User: Here are the target, a DUF4332 domain-containing protein from Pseudomonadota, and the starting binder, an antibody Fv.
Target: MSNVQTLPGAFPLHEDKDFLTESEWVIFKLLCRPVSSFADSDAAELSAATGNQVTPERCDELIRITRIHQLAGLGSWISRILAQAGLSERDMLELSPDTITDRVNRKLGYRLCNDATSRALAALQQQWINSNTAQQH
Starting binder, heavy and light variable domains: VH: QVQLQESGPGLVKPSQTLSLTCTVSGYSITSGGSSNWIRQHPGKGLEWIGYIDSDGDTYYNPSLKSRVTISRDTSKNQFSLKLSSVTAADTAVYYCARPSNDTVYWGQGTLVTVSS VL: DVVMTQSPLSLPVTLGQPASISCRSSQSFNDDNLGFFVEWFQQRPGQSPRLLIYGNSYRASGVPDRFSGSGSGTDFTLKISRVEAEDVGVYYCYQEFNGVPTFGQGTKLEIK

Backbone model:
């Protein structure tokens, strides 16, 4: 179990009301596909299961959101924004905080992330890395 | 090793323009983060003046905005402050500062005295 | 503009005793905003400021564990569990919530 200290003020933990559209929610509920299972899914297979009502591109986005959301200390709202900026879970572990925040701001076209966000992200990254090494022991 | 060093005249006459340059070594100012100017009046607290971000956009303290220009020269890895129409009230230690990832680098500060 | 109000402004402390500095923001930092953090800077006599605490509660590199930060909403606190002589200086809280960074007035910590 991870002991990551969360930062609700910088990375809100609230649920993202816009994670799934209403139709997507119905589709995945009827398929008995819980959101937690997206992280282990293949985008083409997930899309095909919906009869391509959810495109492979949208399924890839949902998979990336879910994988990022597995990092402790990130809520689904911020996980969606990070994924939409083209970031993956691996990117969140490997890229410098300034690179991550710059990419988000460039995608949005305005400064959502400031220098304090970069410092907070550095703290989360250190905790994520420590949790991964502790699991191996 | 990252170092920031303020340079410029230590004495400026009233109504003139205060002009300072921060030279950054060990780190590119076009990397992420903002390039800040902060001042401290004698015996008083810190006052943020403004910054220029990695894209070159400027942001200024509203109380100073009409008199402040911050710019950069990426080829020299420098950023600069100009404060126009100075008075004795602008006498202060001026710092440049740059956040980078999990820390903030500060210059040593330079005293600028506004006196005739 | 967000106004950061520190209390106390002067803090004489006996060596080895705890110290606590409060900072109150004029606006609530809601959960939906990135960059919603109070940070703390330390300025020792004759030195440039240095980052002490970021993200409300994370210690910057090289900061002793006797320093801790906490808080949420509008109320934030810096604590020193056991004050040492090297802790003399002025402590500032800081925010850049709305893109206009502001410092608190400073709290001068002195040894009695």
């Amino acid at each position: 179990m991870s002991n990551v200290q969360t930062l609700p003020g910088a990375f809100p933990l609230h649920e993202d009301k816009d994670f799934l559209t209403e139709s997507e929610w119905v589709i995945f509920k009827l398929l008995c596909r819980p959101v937690s299972s997206f992280a282990d899914s293949d985008a083409a297979e997930l899309s095909a299961a919906t009869g391509n009502q959810v495109t492979p591109e949208r399924c890839d986005e949902l998979i990336r959101i879910t994988r990022i959301h597995q990092l402790a200390g990130l809520g689904s709202w911020i996980s969606r924004i990070l994924a939409q900026a083209g970031l993956s879970e691996r990117d969140m572990l490997e890229l410098s905080p300034d690179t991550i925040t710059d990419r988000v701001n460039r995608k949005l076209g305005y400064r959502l992330c400031n220098d304090a966000t970069s410092r907070a992200l550095a703290a989360l990254q250190q905790q994520w890395i420590n949790s991964n090494t502790a699991q191996q022991h | 090793q990252v170092q920031l060093q303020e340079s410029g005249p230590g004495l400026v006459k009233p109504s003139q323009t205060l002009s300072l340059t921060c030279t950054v070594s060990g780190y590119s100012i076009t990397s992420g983060g903002s390039s800040n100017w902060i001042r401290q009046h004698p015996g008083k607290g810190l006052e943020w003046i403004g910054y220029i971000d990695s894209d070159g956009d400027t942001y200024y303290n509203p109380s100073l905005k009409s008199r402040v220009t911050i710019s950069r020269d990426t080829s020299k890895n420098q950023f600069s402050l100009k404060l126009s129409s100075v008075t004795a009230a602008d006498t202060a230690v001026y710092y440049c500062a740059r956040p980078s990832n999990d820390t903030v680098y500060w210059g040593q500060g330079t005293l600028v005295t506004v006196s005739s | 503009d967000v106004v950061m109000t520190q209390s106390p402004l002067s803090l004489p402390v006996t060596l080895g005793q705890p110290a606590s500095i409060s900072c109150r923001s004029s606006q609530s930092f809601n959960d939906d905003n990135l960059g919603f953090f109070v940070e703390w800077f330390q300025q020792r006599p004759g030195q440039s400021p240095r980052l002490l605490i970021y993200g409300n509660s994370y210690r910057a590199s090289g900061v002793p564990d006797r320093f801790s930060g906490s808080g949420s909403g509008t109320d934030f606190t810096l604590k020193i569990s056991r004050v040492e002589a090297e802790d003399v200086g002025v402590y500032y809280c800081y925010q850049e919530f709305n893109g206009v960074p502001t410092f608190g007035q400073g709290t001068k910590l002195e040894i009695k």
Where does the antibody sit, and what holds it there?

Reply: Everything said here about structure or binding is computed, not measured. I number each chain sequentially from its first residue; H: and L: mark the binder's chains, and residues without a prefix are the target's. The modelled site centers on the helix running from D115 through A123, with the loop R111 to N114 before it and another helix at P97 and D98. The heavy chain works mostly through polar contacts: H:S34 and H:N101 bond to D115 and D98, and H:Y51 to R111. The light chain brings greasier side chains, with H:-side polarity giving way to L:L34, L:F37 and L:Y58, plus a salt bridge from L:E39 to R119. Some light-chain contacts reach the target's first residues, around Q5 to P12.

User: The first mutant combines H:N101T in CDR-H3, L:F37Y in CDR-L1 and L:E96D in CDR-L3. Is it a worse binder than the starting design?

Reply: Yes, it is predicted to bind far worse, and the model can't place it reliably. In the starting design, H:N101 packs against P97 and D98 and hydrogen-bonds with D98 and R119. L:F37 lies against G9, A10, A116 and A120, while the backbone of L:E96 bonds to N114. One likely problem is that tyrosine puts a polar hydroxyl into L:F37's greasy surroundings, but three substitutions came together, so the blame can't be divided.

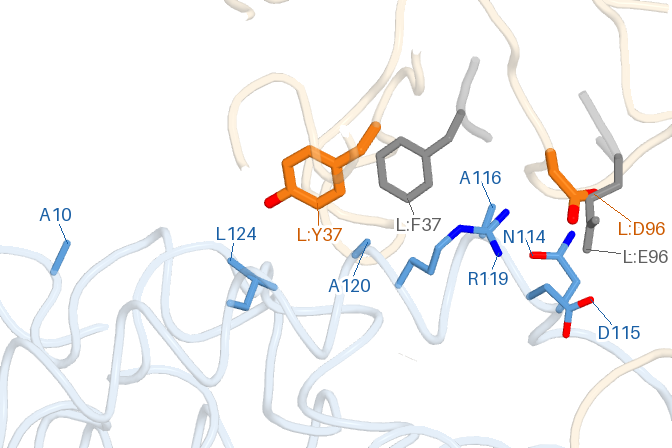
Close-up of L:E96D and L:F37Y, with old side chains gray, new ones orange and the target's residues, including N114, A116 and A120, in blue. Throughout, dashed lines are the polar contacts of just the one model drawn; some don't hold up in repeat predictions, and the text doesn't count them.

User: Back to the starting design, then. Could H:Y27S, H:G33T and H:S34Y, all in CDR-H1, boost binding?

Reply: No, they likely reduce it by a large margin, again without a trustworthy pose. H:Y27 hydrogen-bonds to D98, H:S34 bonds to D115 through both backbone and side chain, and H:G33 only grazes those two acids. Tyrosine is much bulkier than serine, so crowding at H:S34 is a plausible cause, though the trio doesn't isolate it.

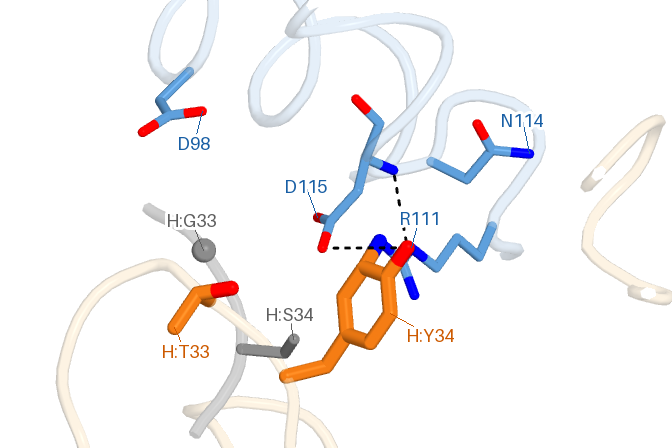
Close-up of H:S34Y and H:G33T near the target's D98, R111, N114 and D115.

User: What would you expect H:S54G in CDR-H2, H:D102E in CDR-H3 and L:G55N in CDR-L2 to do to the strength of binding?

Reply: Probably weaken it greatly. The contacts don't explain why: in the best design so far, still the starting one, H:S54 makes slight contact with D102, H:D102 with R119 and A122, and L:G55 with L7. The mutant's own pose is too uncertain to show what changes.

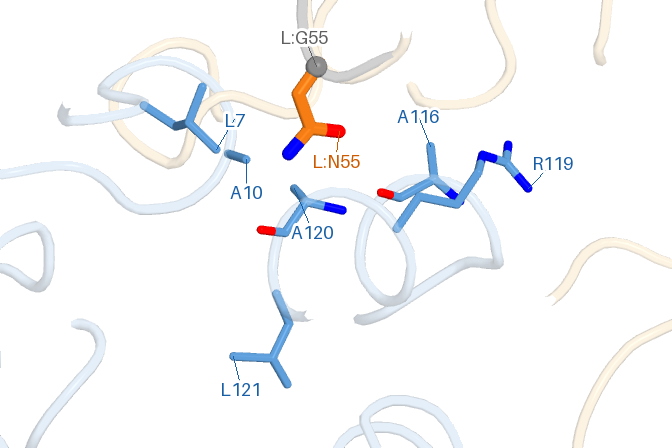
Close-up of L:G55N, laid onto the earlier design's pose, near the target's L7, A10, A116 and A120.

User: Next, H:G32H and H:G33Y in CDR-H1, with L:E96Q in CDR-L3. Is this mutant a worse binder than the best design so far?

Reply: Yes, the prediction is far worse, with no dependable placement. The two glycines lie lightly against D98, and H:G33 also touches D115. Histidine and tyrosine are far larger, so they may not fit in that space. L:E96Q removes a negative charge that sits close to D115, which might have seemed helpful, but the mutant gives no sign of a benefit.

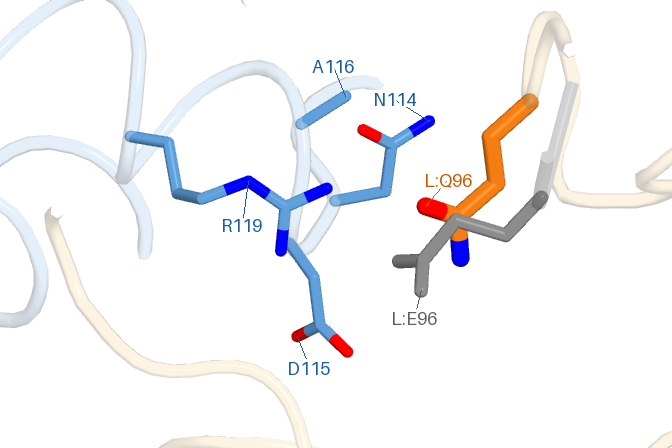
Close-up of L:E96Q near the target's N114, D115, A116 and R119.

User: Could L:Y58D in CDR-L2 and L:Y94G in CDR-L3 boost binding?

Reply: No, they likely reduce it sharply, and the modelled position isn't reliable. L:Y58 is a busy residue: it packs on Q5, L7 and A123 and hydrogen-bonds to Q127 and to the backbone of Q5. L:Y94 merely brushes R119. Aspartate is smaller and has no aromatic ring, so the loss of L:Y58's packing probably matters, though L:Y94G may contribute.

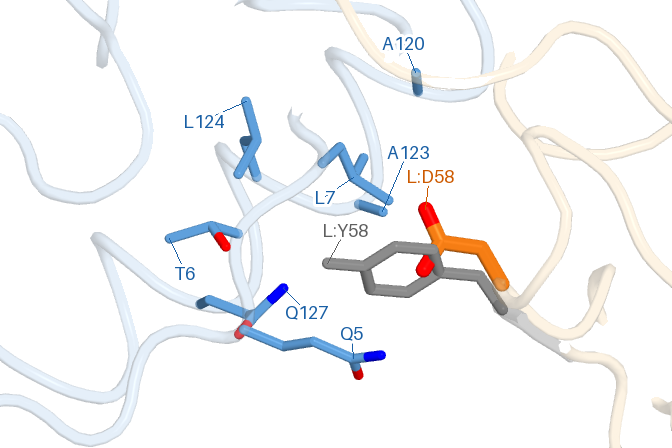
Close-up of L:Y58D, laid onto the earlier design's pose, near the target's Q5, L7, A123 and Q127.

User: Now a single substitution, H:D53Y in CDR-H2. What would you expect it to do to binding?

Reply: Probably strengthen it, so this mutant becomes the best design so far. H:D53 has only a light touch on R111. The new tyrosine packs against R111 and hydrogen-bonds to N105. The likely reason is size: the larger aromatic side chain covers more of the target.

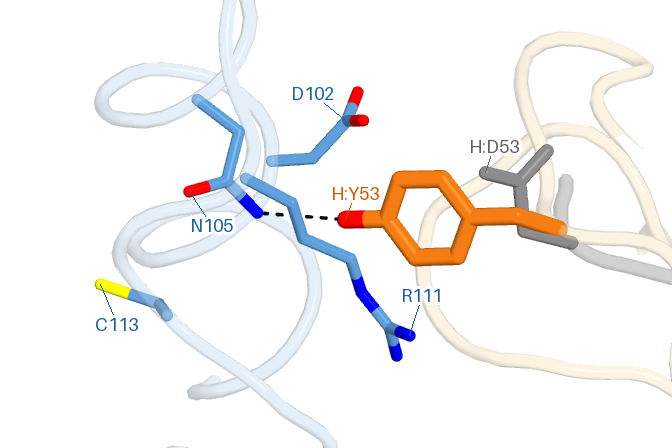
Close-up of H:D53Y near the target's D102, N105, R111 and C113.

User: With H:Y53 in place, take H:N101S in CDR-H3, alone. Is the result a worse binder than the best design so far?

Reply: Yes, it is predicted to bind far worse, and the pose can't be trusted. H:N101 packs on P97 and D98, bonds to D98 through both its backbone and its side chain, and pairs backbone to backbone with R119. Serine is also polar but smaller, and probably can't replace asparagine's contacts. Because nothing else changes, the loss belongs to this position.

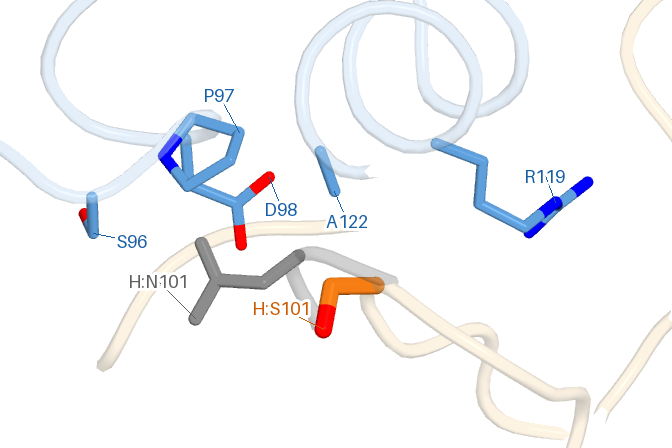
Close-up of H:N101S near the target's P97, D98, R119 and A122.

User: Could H:S100T and H:V104I in CDR-H3, with L:N33D in CDR-L1, boost binding?

Reply: No, they likely reduce it by a wide margin, even though the heavy-chain changes add contacts. The backbone of H:T100 now bonds to R119, and H:I104 packs on that same arginine. L:D33 loses the slight contact L:N33 had with G9. The whole pose shifts: H:Y59 gains packing on R111, but H:Y27's bond to D98, H:S34's backbone bond to D115 and H:Y53's bond to N105 all go. Those polar losses may outweigh the gains, but no single substitution can be blamed.

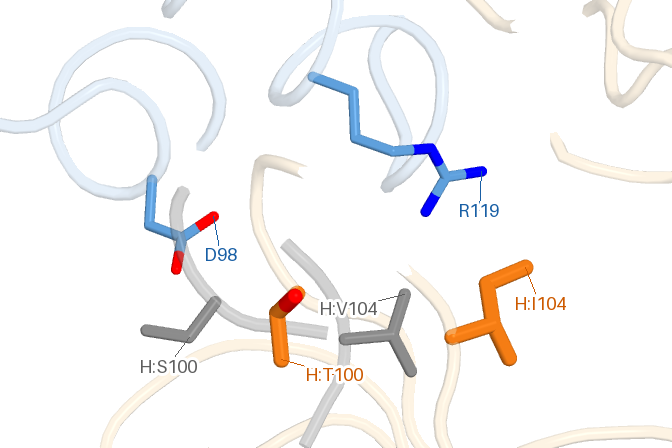
Close-up of H:V104I and H:S100T near the target's D98 and R119.

User: Staying with the H:Y53 design, what would you expect H:P99S and H:S100T, neighbors in CDR-H3, to do?

Reply: Probably strengthen binding, and both are carried forward. H:P99 only packs on D115; H:S99 keeps that packing and hydrogen-bonds to D115 and R119. H:T100 gains a backbone bond to R119. As the pose shifts, H:Y59 packs on R111 and L:L34 on L74, while the bonds from H:Y27 to D98, H:Y53 to N105 and H:S54 to D102 are lost. Serine's hydroxyl, which proline lacks, plausibly helps between a charged pair, but the pair of edits shares the credit.

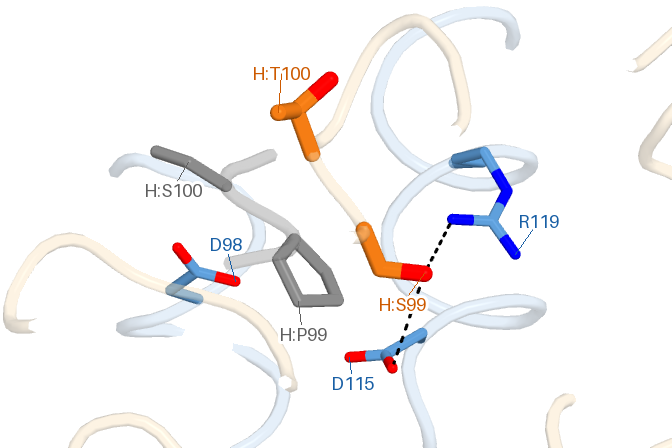
Close-up of H:P99S and H:S100T near the target's D98, D115 and R119.

User: On that new background, consider H:S34H in CDR-H1 and H:V104E in CDR-H3. Is this mutant a worse binder than the best design so far?

Reply: Yes, it is expected to bind far worse, without a settled pose. H:S34 still bonds to D115 through backbone and side chain, and H:V104 lightly touches R119. Histidine is much larger than serine and may crowd that spot. A glutamate near R119 looks attractive on charge alone, yet it doesn't rescue the mutant.

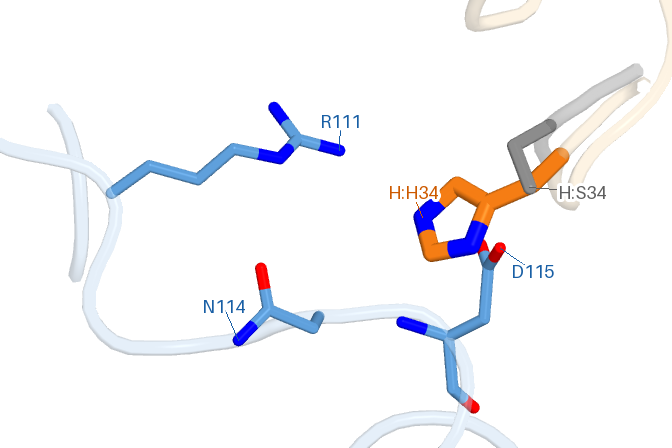
Close-up of H:S34H, laid onto the earlier design's pose, near the target's R111, N114 and D115.

User: Could H:Y51E and H:Y59F, both in CDR-H2, boost binding?

Reply: No, they likely reduce it, clearly though not drastically. H:Y51 touches R111 lightly, and H:E51 loses even that, despite its opposite charge. H:F59 still packs on R111 as the tyrosine does. Elsewhere, L:F97 gains packing on L112, but L:L34 loses a backbone bond to T117 and L:F37 its packing on A116. Losing the aromatic ring at H:51 may be part of the cause; the pair leaves that open.

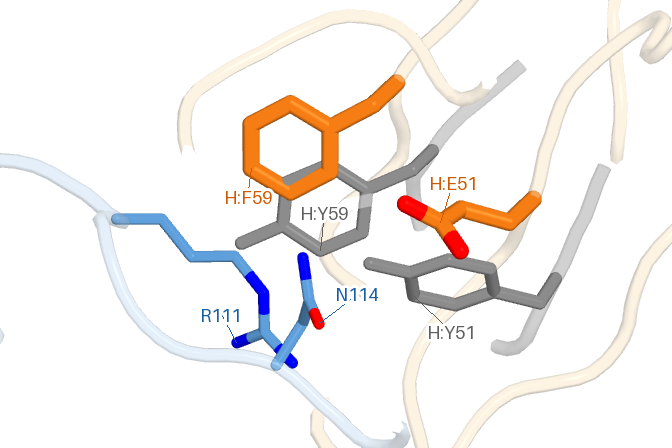
Close-up of H:Y51E and H:Y59F near the target's R111 and N114.

User: Next come H:Y53D in CDR-H2, which restores the original residue, H:T103D in CDR-H3 and L:D31E in CDR-L1. What would you expect?

Reply: Probably stronger binding, so all three stay. The direct contacts don't make this obvious. H:D53 gives up packing on R111 for a light touch, H:D103 only skims R119, as the threonine did, and L:E31 just reaches G73. The gains lie nearby: H:N101 packs on S118, and L:D32 packs on L74 and pairs backbone to backbone with G75. An added negative charge near R119 may help, but the trio can't be separated.

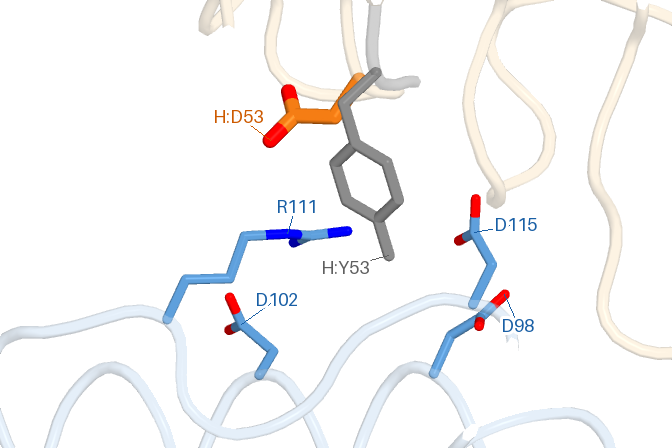
Close-up of H:Y53D near the target's D98, D102, R111 and D115.

User: From there, try H:S31I in CDR-H1, H:Y51P in CDR-H2 and L:D32S in CDR-L1. Is this mutant a worse binder than the best design so far?

Reply: Yes, much worse by prediction. H:Y51 now both packs on R111 and hydrogen-bonds to it; H:P51 does neither. L:S32 keeps only slight contact with G75 and I78, losing the packing on L74 and the backbone pairing with G75. Position H:31 has no steady contact before or after. L:E96 gains a salt bridge to R119, but that doesn't compensate. Proline lacks tyrosine's ring and hydroxyl, which probably accounts for some of the loss.

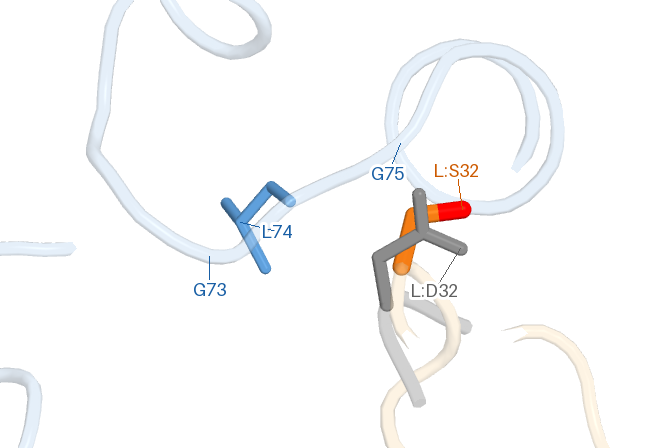
Close-up of L:D32S near the target's G73, L74 and G75.

User: Could H:D103E in CDR-H3 and L:Y58V in CDR-L2 boost binding?

Reply: No, they likely reduce it, by a moderate amount. H:E103 brushes R119 just as H:D103 does. L:Y58 packs on A123 and Q127 and hydrogen-bonds to Q127, whereas L:V58 keeps only the packing on A123. Valine's side chain can't hydrogen-bond, a likely part of the loss. Packing by H:N101 on S118, L:D32 on L74 and L:Y54 on A120 also disappears.

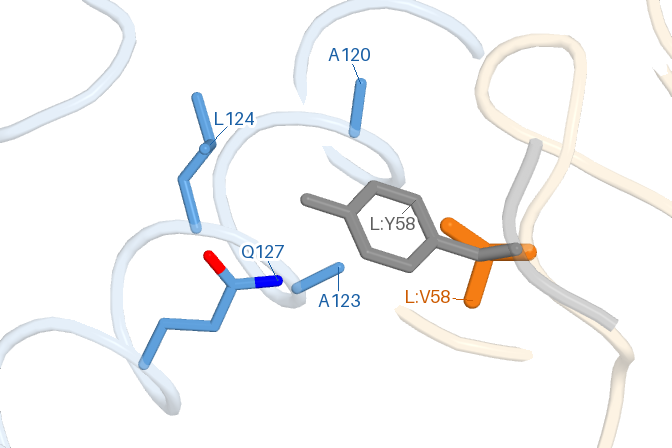
Close-up of L:Y58V near the target's A120, A123, L124 and Q127.

User: What would you expect H:S99P, H:T100S and H:V104I, all in CDR-H3, to do to the strength of binding?

Reply: Probably weaken it greatly. H:P99 still packs on D115 but loses the hydrogen bonds to D115 and R119, and H:S100 loses the backbone bond to R119. H:I104 does gain packing on R119, which isn't enough. Loss of serine's hydroxyl is a reasonable partial explanation, matching what H:P99S gained earlier. H:N101's packing on S118 and L:D32's on L74 vanish too.

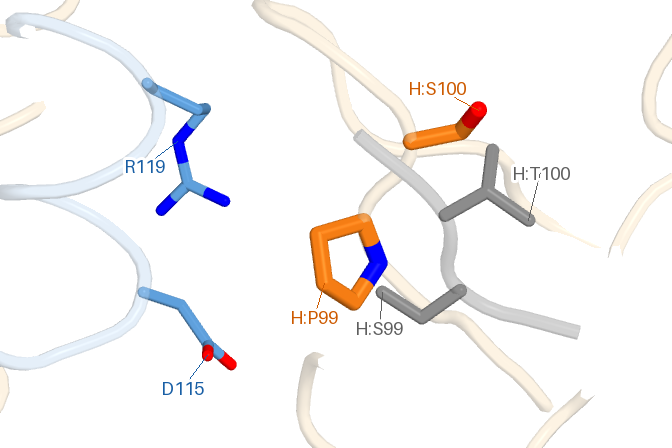
Close-up of H:S99P and H:T100S near the target's D115 and R119.

User: And H:G33R in CDR-H1 with H:S99V in CDR-H3: is this mutant a worse binder than the best design so far?

Reply: Yes, it is predicted to bind far worse, despite an appealing new contact. H:R33 packs on D98 and D115 and forms a salt bridge with D98, where the glycine had only light contact. H:V99 packs on D115 but drops serine's hydrogen bonds to D115 and R119, as a nonpolar side chain must. H:Y51's packing on R111 and H:N101's on S118 also go. The new salt bridge evidently doesn't pay for the losses.

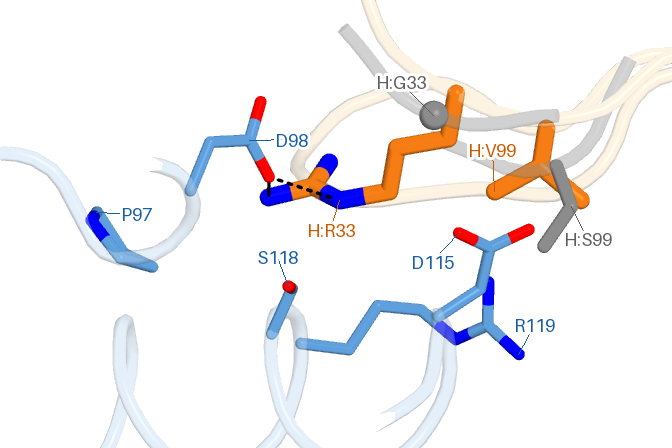
Close-up of H:G33R and H:S99V near the target's P97, D98, D115 and R119.

User: Which design is the overall best, and how does it differ from the start?

Reply: It is the mutant that brought in H:T103D and L:D31E, on top of H:P99S and H:S100T. H:53 is aspartate again, so those four substitutions are the whole difference. Its predicted binding is far stronger than the starting design's.
Final design: VH: QVQLQESGPGLVKPSQTLSLTCTVSGYSITSGGSSNWIRQHPGKGLEWIGYIDSDGDTYYNPSLKSRVTISRDTSKNQFSLKLSSVTAADTAVYYCARSTNDDVYWGQGTLVTVSS VL: DVVMTQSPLSLPVTLGQPASISCRSSQSFNEDNLGFFVEWFQQRPGQSPRLLIYGNSYRASGVPDRFSGSGSGTDFTLKISRVEAEDVGVYYCYQEFNGVPTFGQGTKLEIK

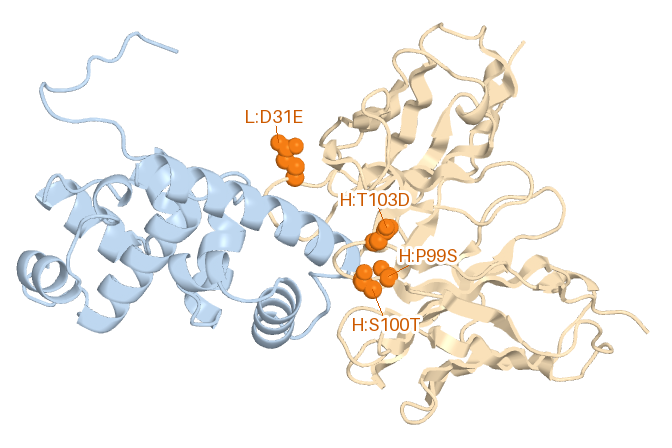
The whole final complex, with the target pale blue, the binder pale orange and the side chains that differ from the start shown as orange spheres.

User: So what does this target want from a binder?

Reply: The predictions favor a polar heavy chain over the charged residues D98, R111, D115 and R119. Keep asparagine at H:101, the clearest lesson, since serine alone is enough to spoil the model. Keep a small hydroxyl side chain at H:99, where proline and valine both lose hydrogen bonds, and serine at H:34, where tyrosine and histidine appear only in failing mutants. Leave H:G33 small: threonine, tyrosine and arginine all sit in far weaker mutants, though never alone. Aromatic residues suit H:51 and H:59 against R111, and glutamate or proline at H:51 gives up that contact.

The light chain is favored when L:L34 and L:F37 stay greasy against L74, I78 and the helix alanines, and when L:Y58 keeps its ring and its bond to Q127. Acids at L:39 and L:96 pair with R119 and R111; at L:96, even aspartate and glutamine come only in failing groups. L:D32 holds the loop at L74 and G75.

Some points stay open. At H:53, tyrosine helps alone, yet aspartate returns within a better trio. The separate effects of H:T103D and L:D31E are unknown. Above all, avoid trading an established network for one attractive new contact, as H:G33R with H:S99V does.